Antibody variants against a Treponema decarboxylase

The target is 4-carboxymuconolactone decarboxylase from Treponema: MRKVTDGRDYLGAYAPKFAEINDDILFGKVWAETEKLGAKERSMITIAALIGSGITDANLKGHLQMGKENGITKDEFVEIVTQLAFYTGWPKAWSVFAVGQEVWPEEAKPKYHSDNK

The starting antibody Fv, with each chain numbered sequentially, is: VH: QVQLVQSGAEVKKPGASVKVSCKASGYTSTVSFDSWVRQAPGQGIEWMGWINSKYGNTNYAQKVQGRVTMTTDRSTSTAYMDLRSLRSDDTAVYYCARSYVDPSFPIFFSNDLAVWGQGTTVTVSS VL: DVVMTQSPLSLPVTLGQPASISCRSSQSLLDKFFATRLNWFQQRPGQSPRRLIYKVSERASGVPDRFSGSGSGTDFTLKISRVEAEDVGFYYCMQTYESPYTFGGGTKVEIK

Predicted structure:
């Protein structure tokens, strides 16, 4: 796994301690521990915590994209949000689906023909 | 869309310095990373480094470390690459290329070199 | 450093036929935190490079849909479904996964 520098590259001049902790501790130690808890499961937990906290903006979108890269499928995302709607609020789920469609877009349909299989 | 316009061709002697400019035309308030790359005659493309347009921090390729300084002037929307102690193998076309940070995902960006300048030919000869 | 190896170095094609360019990295570019940072560029004769593809498969604005990218890990491919005369030039892959950023050696596409 590469050394994470993304926090430093973007924000390191403005918030050096925050960027160091983001790169070296959050990603370098917490997320890097995949023998005890895999990256996919860590993404699911993080996404759930963000939704529950009411964060349904670009930070959620970023973690949905990480989740996709860590193996969360569209179907799993839909089930995750459906489950959470009963515990975090139905209107939040609608907001989350709006953000999630940018990460798992609907496939384009053929203009005049498609198979019914 | 932003266009990147570079300064004109330069002819230099070994040991001299060159400073190439890259001016962004069109307004942008988006944070960007401005990369500098070069292409020697008949050769591939070599990345030299980038500068964060907002905060001014840099990342230089090891091969040019110590000889290059990248700066920006936000008042004129101009990036600069200053290469010192020139050698004949520094003869190349130098490009600036800009990568944009999505303000919706500031931590999750890519240095994808979305927009390129027209290039600046630097010839180093005795 | 991540070494990017392209093949073929020269690719003569017949107009209207498909073309395929391979790019292999010396280490995996799989990024479990972000999208895979593999890009493709086109340099037409006498012009500066332009971005074709980013994040392995995302087509840049204004790039025709005959261009597509695919792959993962260490193996990546740029495909042109039907080569046109304007597609002549050099094609480069580039990784921005790890500094220093590195380009492949290039593939010259020409009409035979």

All structures and outcomes described here come from computation, and none from measurement.

What follows from VL F33R, where the CDR-L1 phenylalanine rests against target Met1, Val4, Phe27, Trp31 and Met66?

Prediction: Predicted binding is stronger, and the change is kept. Arginine still touches target Met1, Phe27 and Trp31 and adds hydrogen bonds to the backbone of target Arg2 and Phe27, although VL Asp31 loses its salt bridge to that Arg2. A long side chain with a hydrogen-bonding tip probably suits this mix of nonpolar surface and exposed backbone.

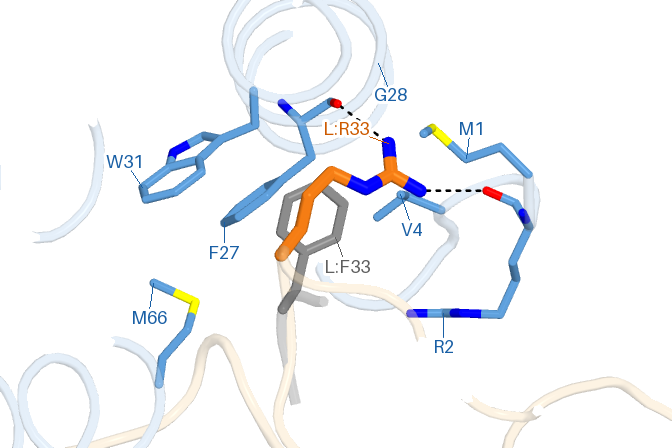
VL F33R near target Arg2, Phe27 and Trp31, with the old side chain gray, the new one orange and target residues blue. In every panel, a dashed line is a polar contact in that particular model; the description keeps to bonds found in a majority of the models.

Next door, VL Phe34 touches target Arg2, Val4 and Phe27. What does F34G do?

Prediction: Predicted affinity falls sharply. The antibody shifts, and glycine only grazes target Glu69 and Asn70. Losing the ring likely removes a nonpolar anchor and loosens the loop.

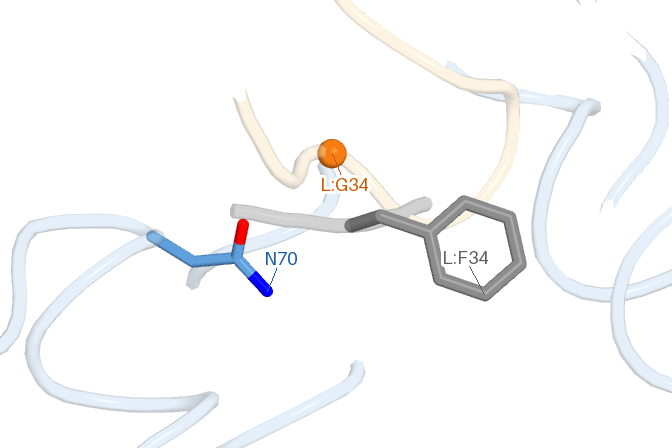
VL F34G near target Asn70, with the old binder laid onto the new pose.

VL Lys32 touches target Ala39 and hydrogen-bonds through its backbone to target Asn70, while VL Glu58 in CDR-L2 has no lasting contact. How does K32E+E58N fare?

Prediction: The pair comes out ahead in the prediction and is carried forward. VL Glu32 keeps the backbone bond, VL Asn58 brushes target Gln65, and VL Ala35 now meets target Glu69. These contacts do not clearly explain the gain, and neither change can be credited alone.

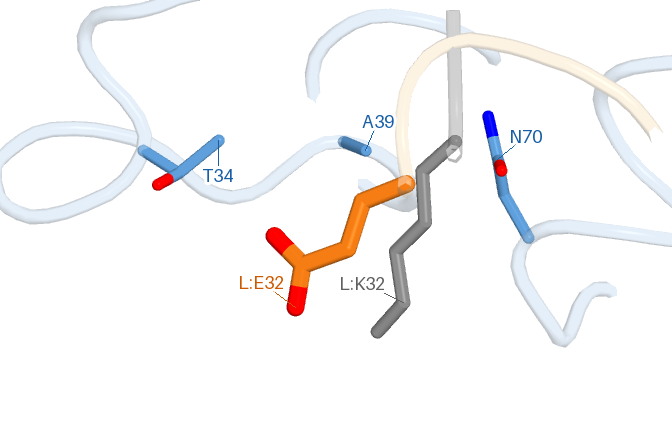
VL K32E near target Thr34, Ala39 and Asn70.

In CDR-H3, VH Asp102 grazes target Ala58, and VH Ser104 lies against target Ala58 and Asn59. What comes of D102E+S104H?

Prediction: Predicted affinity rises, making this the best design so far. VH His104 rests on target Asn59, and VH Glu102 has no stable contact. Elsewhere, VL Asp31 gains contact with target Met1, and VL Phe34 with target Met66. The benefit may come indirectly from a better seating of CDR-L1, but each change's share is unknown.

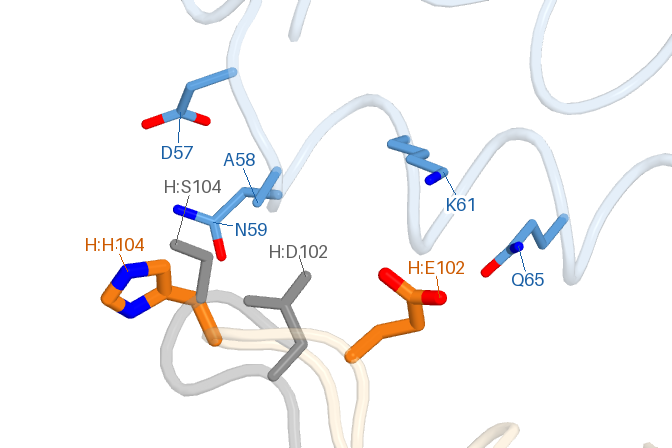
VH D102E+S104H near target Ala58, Asn59 and Lys61.

VL Arg33 now touches target Met1 and Trp31 and bonds to the backbone of target Arg2 and Phe27. What happens with R33K?

Prediction: Predicted binding is much weaker. In a shifted pose, lysine touches target Val4 and Phe27 and forms a salt bridge with target Asp6, but the backbone bonds are gone. Arginine's branched tip, with its several hydrogen-bond donors, seems to supply something that positive charge alone cannot.

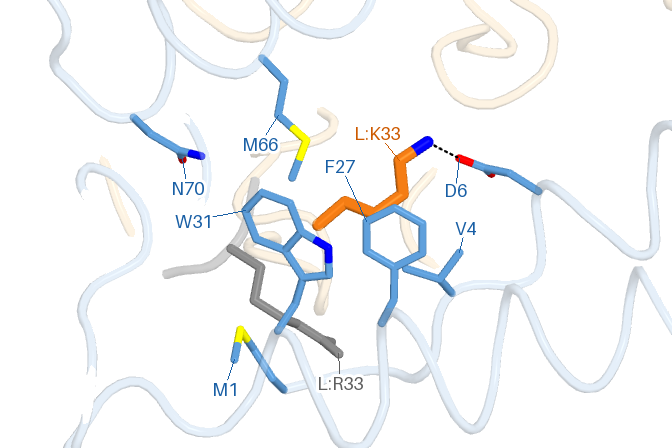
VL R33K near target Val4, Asp6 and Phe27.

VH Asn57 in CDR-H2 hydrogen-bonds to the backbone of target Asp9, and VH Pro103 in CDR-H3 just reaches target Ala58. Where does N57S+P103N land?

Prediction: Predicted binding is about the same, and the pair is not adopted. The shorter serine loses the bond, while VH Asn103 settles against target Ala58 and VH His104 hydrogen-bonds to target Tyr10. Losses and gains may cancel.

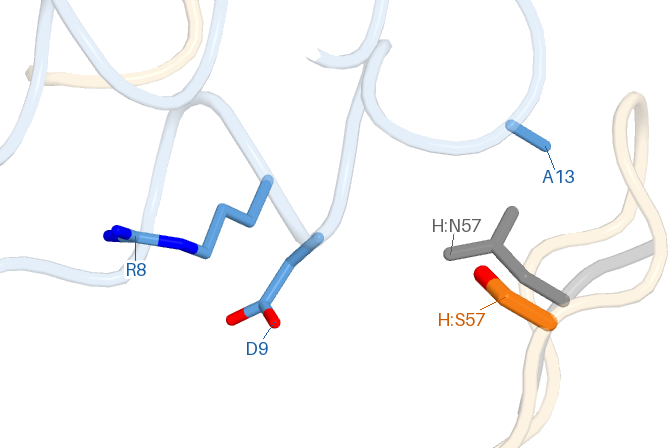
VH N57S near target Arg8, Asp9 and Ala13.

What is the effect of VH Y55T, where the CDR-H2 tyrosine covers target Leu11, Ala13 and Tyr14?

Prediction: The change is predicted to weaken binding greatly. No reliable pose emerges, so new contacts cannot be read. Threonine is probably too short to cover this largely nonpolar helical patch.

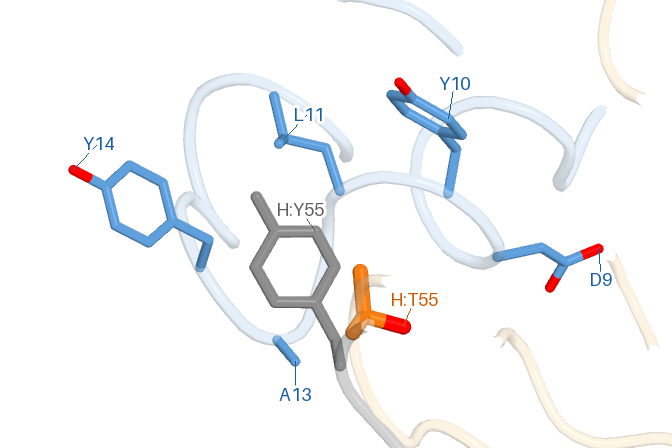
VH Y55T near target Leu11, Ala13 and Tyr14, with the variant laid onto the earlier design's pose.

VH Pro106 in CDR-H3 has no lasting contact, while VL Arg37 in CDR-L1 forms a salt bridge with target Asp6 close to the like charge of target Arg2. How does VH P106V + VL R37N compare?

Prediction: It comes out far behind in the prediction, and the antibody cannot be placed with confidence. Losing the salt bridge, the stiffness that proline lends a loop, or both could be responsible.

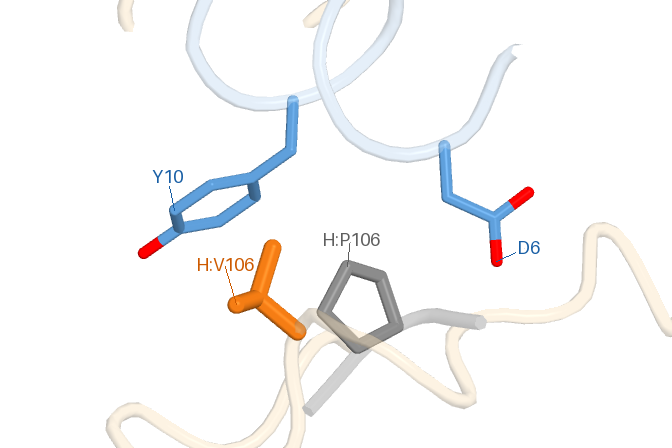
VH P106V near target Asp6 and Tyr10.

What about VL R33F+R37S, which replaces the arginine bonded to the backbone of target Arg2 and Phe27 and the one paired with target Asp6?

Prediction: Predicted affinity falls steeply. VL Phe33 lies against target Val4, Phe27, Trp31 and Met66, and VL Ser37 makes no stable contact. The polar links of both arginines disappear, and either loss could matter.

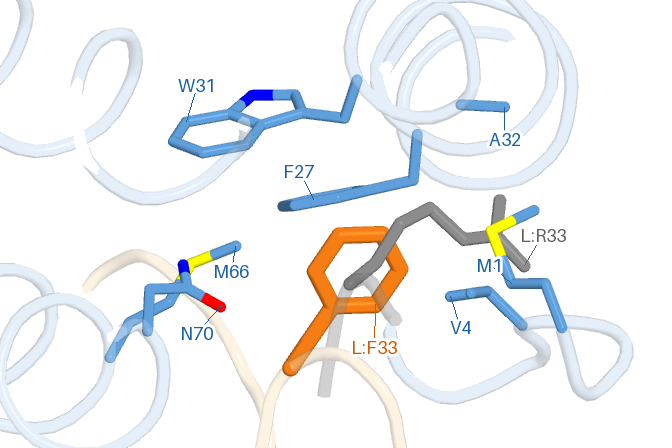
VL R33F near target Val4, Phe27, Trp31 and Met66.

VL Tyr97 in CDR-L3 lies along target Arg2 and hydrogen-bonds to its backbone. What does Y97N bring?

Prediction: Predicted binding is far weaker. Asparagine holds no contact, and the antibody moves so that VL Gln27 and Leu30 engage target Arg2 instead. Tyrosine's reach and flat ring likely help position the target's N-terminal segment.

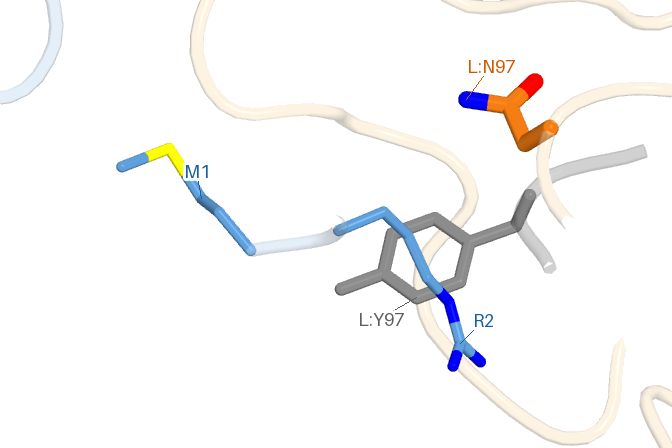
VL Y97N near target Met1 and Arg2.

VH Val31 in CDR-H1 rests on target Tyr10, and VH Phe108 in CDR-H3 skims target Gly62. How does V31M+F108H turn out?

Prediction: Predicted affinity is essentially unchanged, so the best design so far stands. Methionine keeps the contact with target Tyr10, while histidine touches target Gln65 and hydrogen-bonds to target Glu69. The new bond may only repay the cost of taking polar groups out of water.

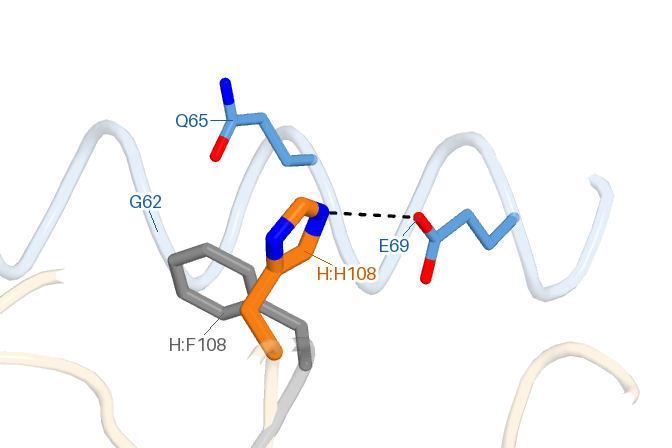
VH F108H near target Gly62, Gln65 and Glu69.

VL Phe34 now sits against target Val4, Phe27 and Met66, and VL Ala35 against target Glu69. What results from F34R+A35S?

Prediction: The pair is predicted to weaken binding markedly. The pose moves, with the new arginine meeting target Ala39 and the serine hydrogen-bonding to target Glu69. The changes are not separated here, but as with F34G, removing the ring from its nonpolar patch is a plausible cause.

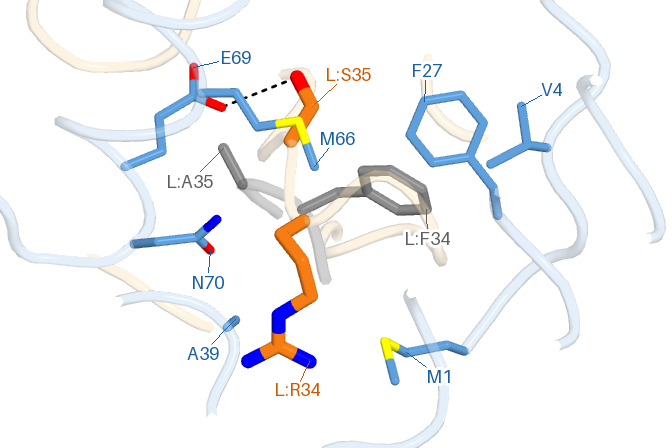
VL F34R+A35S near target Phe27, Ala39, Met66 and Glu69.

VH Ile107 in CDR-H3 touches target Asp6, and VL Arg33 bonds to the backbone of target Arg2 and Phe27. What does VH I107F + VL R33F do?

Prediction: This variant ends up far behind in the prediction, without a dependable pose. Loss of the arginine's bonds is one likely cause, and extra bulk at VH position 107 may be another.

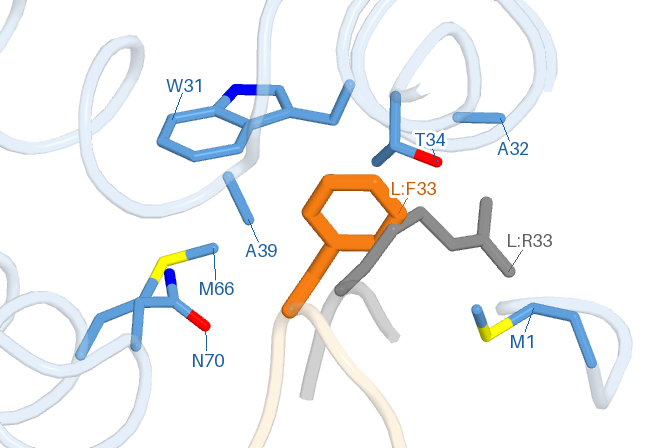
VL R33F near target Met1, Trp31 and Met66.

VL Asp31 touches target Met1 and hydrogen-bonds to the backbone of target Arg2, while VL Arg37 pairs with target Asp6. How does D31G+R37I fare?

Prediction: Predicted affinity falls a long way, and the antibody's placement is uncertain. Neither glycine nor isoleucine can make the polar side-chain bonds of the residue it replaces, which may explain the drop.

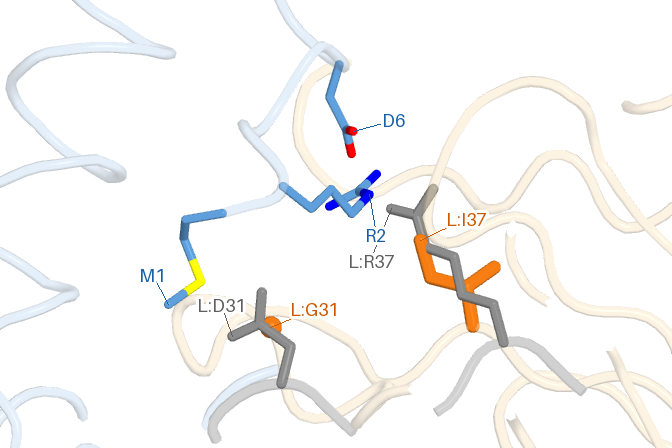
VL D31G+R37I near target Met1, Arg2 and Asp6.

What happens with VL R33F alone, replacing the arginine that touches target Met1 and Trp31 and bonds to the target backbone?

Prediction: Predicted binding is much weaker. Phenylalanine contacts target Val4, Phe27, Trp31 and Met66, but its ring donates no hydrogen bonds. VL Asp31 also loses its bond to target Arg2, and VL Glu32 loses one to target Thr34. Arginine thus appears to support a network along CDR-L1, and its loss could by itself account for the fall in both earlier pairs containing R33F.

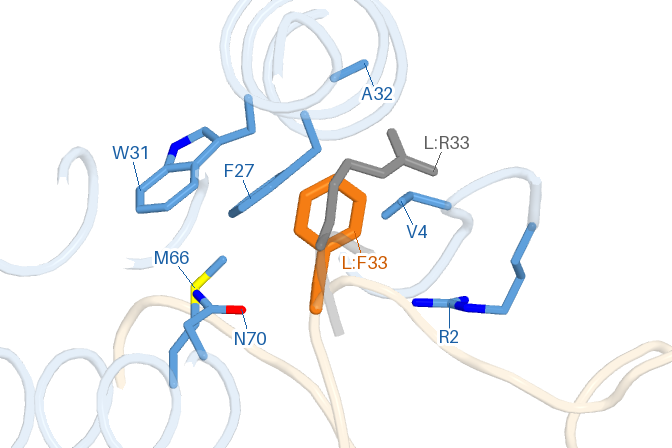
VL R33F near target Arg2, Val4, Phe27 and Trp31.

VH Ile107 touches target Asp6, and VL Lys55 in CDR-L2 forms a salt bridge with target Glu69. Where does VH I107F + VL K55Y land?

Prediction: It comes out well behind in the prediction. The phenylalanine reaches target Asn22 and Phe27, but the tyrosine hardly meets target Glu69. VL Phe34 also loses target Met66, and VL Ala35 loses target Glu69. The missing charge pair, crowding by the new phenylalanine, or both may be to blame.

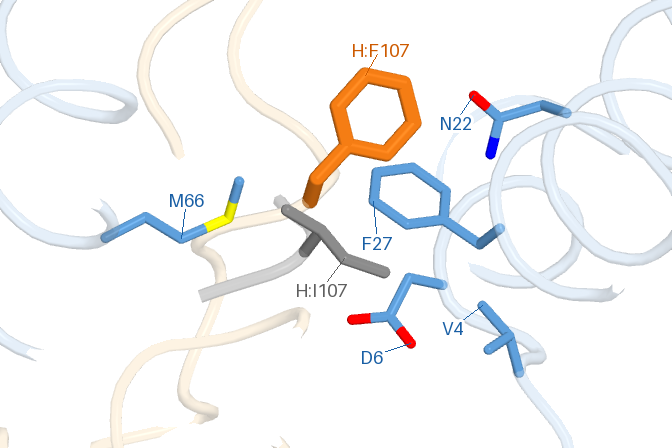
VH I107F near target Asp6, Asn22 and Phe27.

VH Val31 rests on target Tyr10, and VL Asp31 holds target Met1 and the backbone of target Arg2. What comes of VH V31S + VL D31V?

Prediction: The pair is predicted to weaken binding greatly. Serine keeps target Tyr10 and adds a hydrogen bond to it, while the new valine touches target Arg2 and Val4 in a shifted pose. VL Glu32 and Arg33 lose their bonds to target Thr34 and Arg2, respectively. This suggests a disrupted CDR-L1 network, though neither change is tested alone.

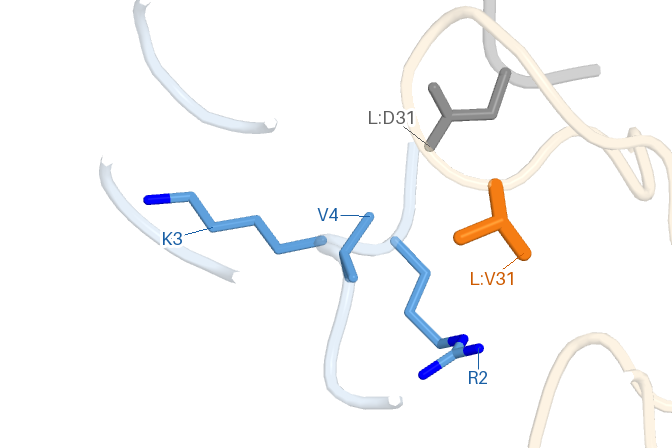
VL D31V near target Arg2, Lys3 and Val4, with the old binder laid onto the new pose.

The best design overall carries VH D102E+S104H and VL K32E+F33R+E58N. Its interface is modelled with confidence, and its predicted binding is far stronger than that of the starting design. Its sequence is: VH: QVQLVQSGAEVKKPGASVKVSCKASGYTSTVSFDSWVRQAPGQGIEWMGWINSKYGNTNYAQKVQGRVTMTTDRSTSTAYMDLRSLRSDDTAVYYCARSYVEPHFPIFFSNDLAVWGQGTTVTVSS VL: DVVMTQSPLSLPVTLGQPASISCRSSQSLLDERFATRLNWFQQRPGQSPRRLIYKVSNRASGVPDRFSGSGSGTDFTLKISRVEAEDVGFYYCMQTYESPYTFGGGTKVEIK

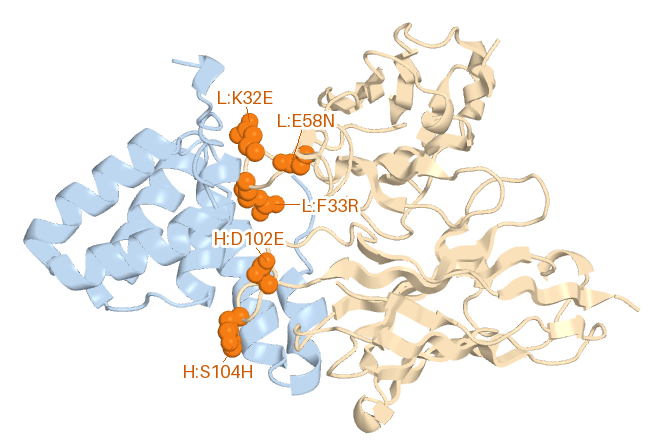
The whole final complex, with the target pale blue, the binder pale orange and side chains that differ from the start as orange spheres.

Against this target, the predictions favor a CDR-L1 that combines hydrogen bonds to the target backbone with nonpolar packing. Single changes give the clearest evidence: arginine at VL 33 for the backbone of target Arg2 and Phe27, and phenylalanine at VL 34 for target Val4, Phe27 and Met66. They also favor tyrosine at VL 97 along target Arg2, and at VH 55 over target Leu11, Ala13 and Tyr14.

Paired changes suggest, less firmly, keeping VL Asp31 for the backbone of target Arg2, and the positive VL Arg37 and Lys55 opposite target Asp6 and Glu69. VH positions 31, 57, 103 and 108 look more tolerant. The predictions argue against shrinking the aromatic anchors, replacing VL Arg33 with lysine or phenylalanine, and assuming that a new hydrogen bond or salt bridge makes up for a disturbed CDR-L1.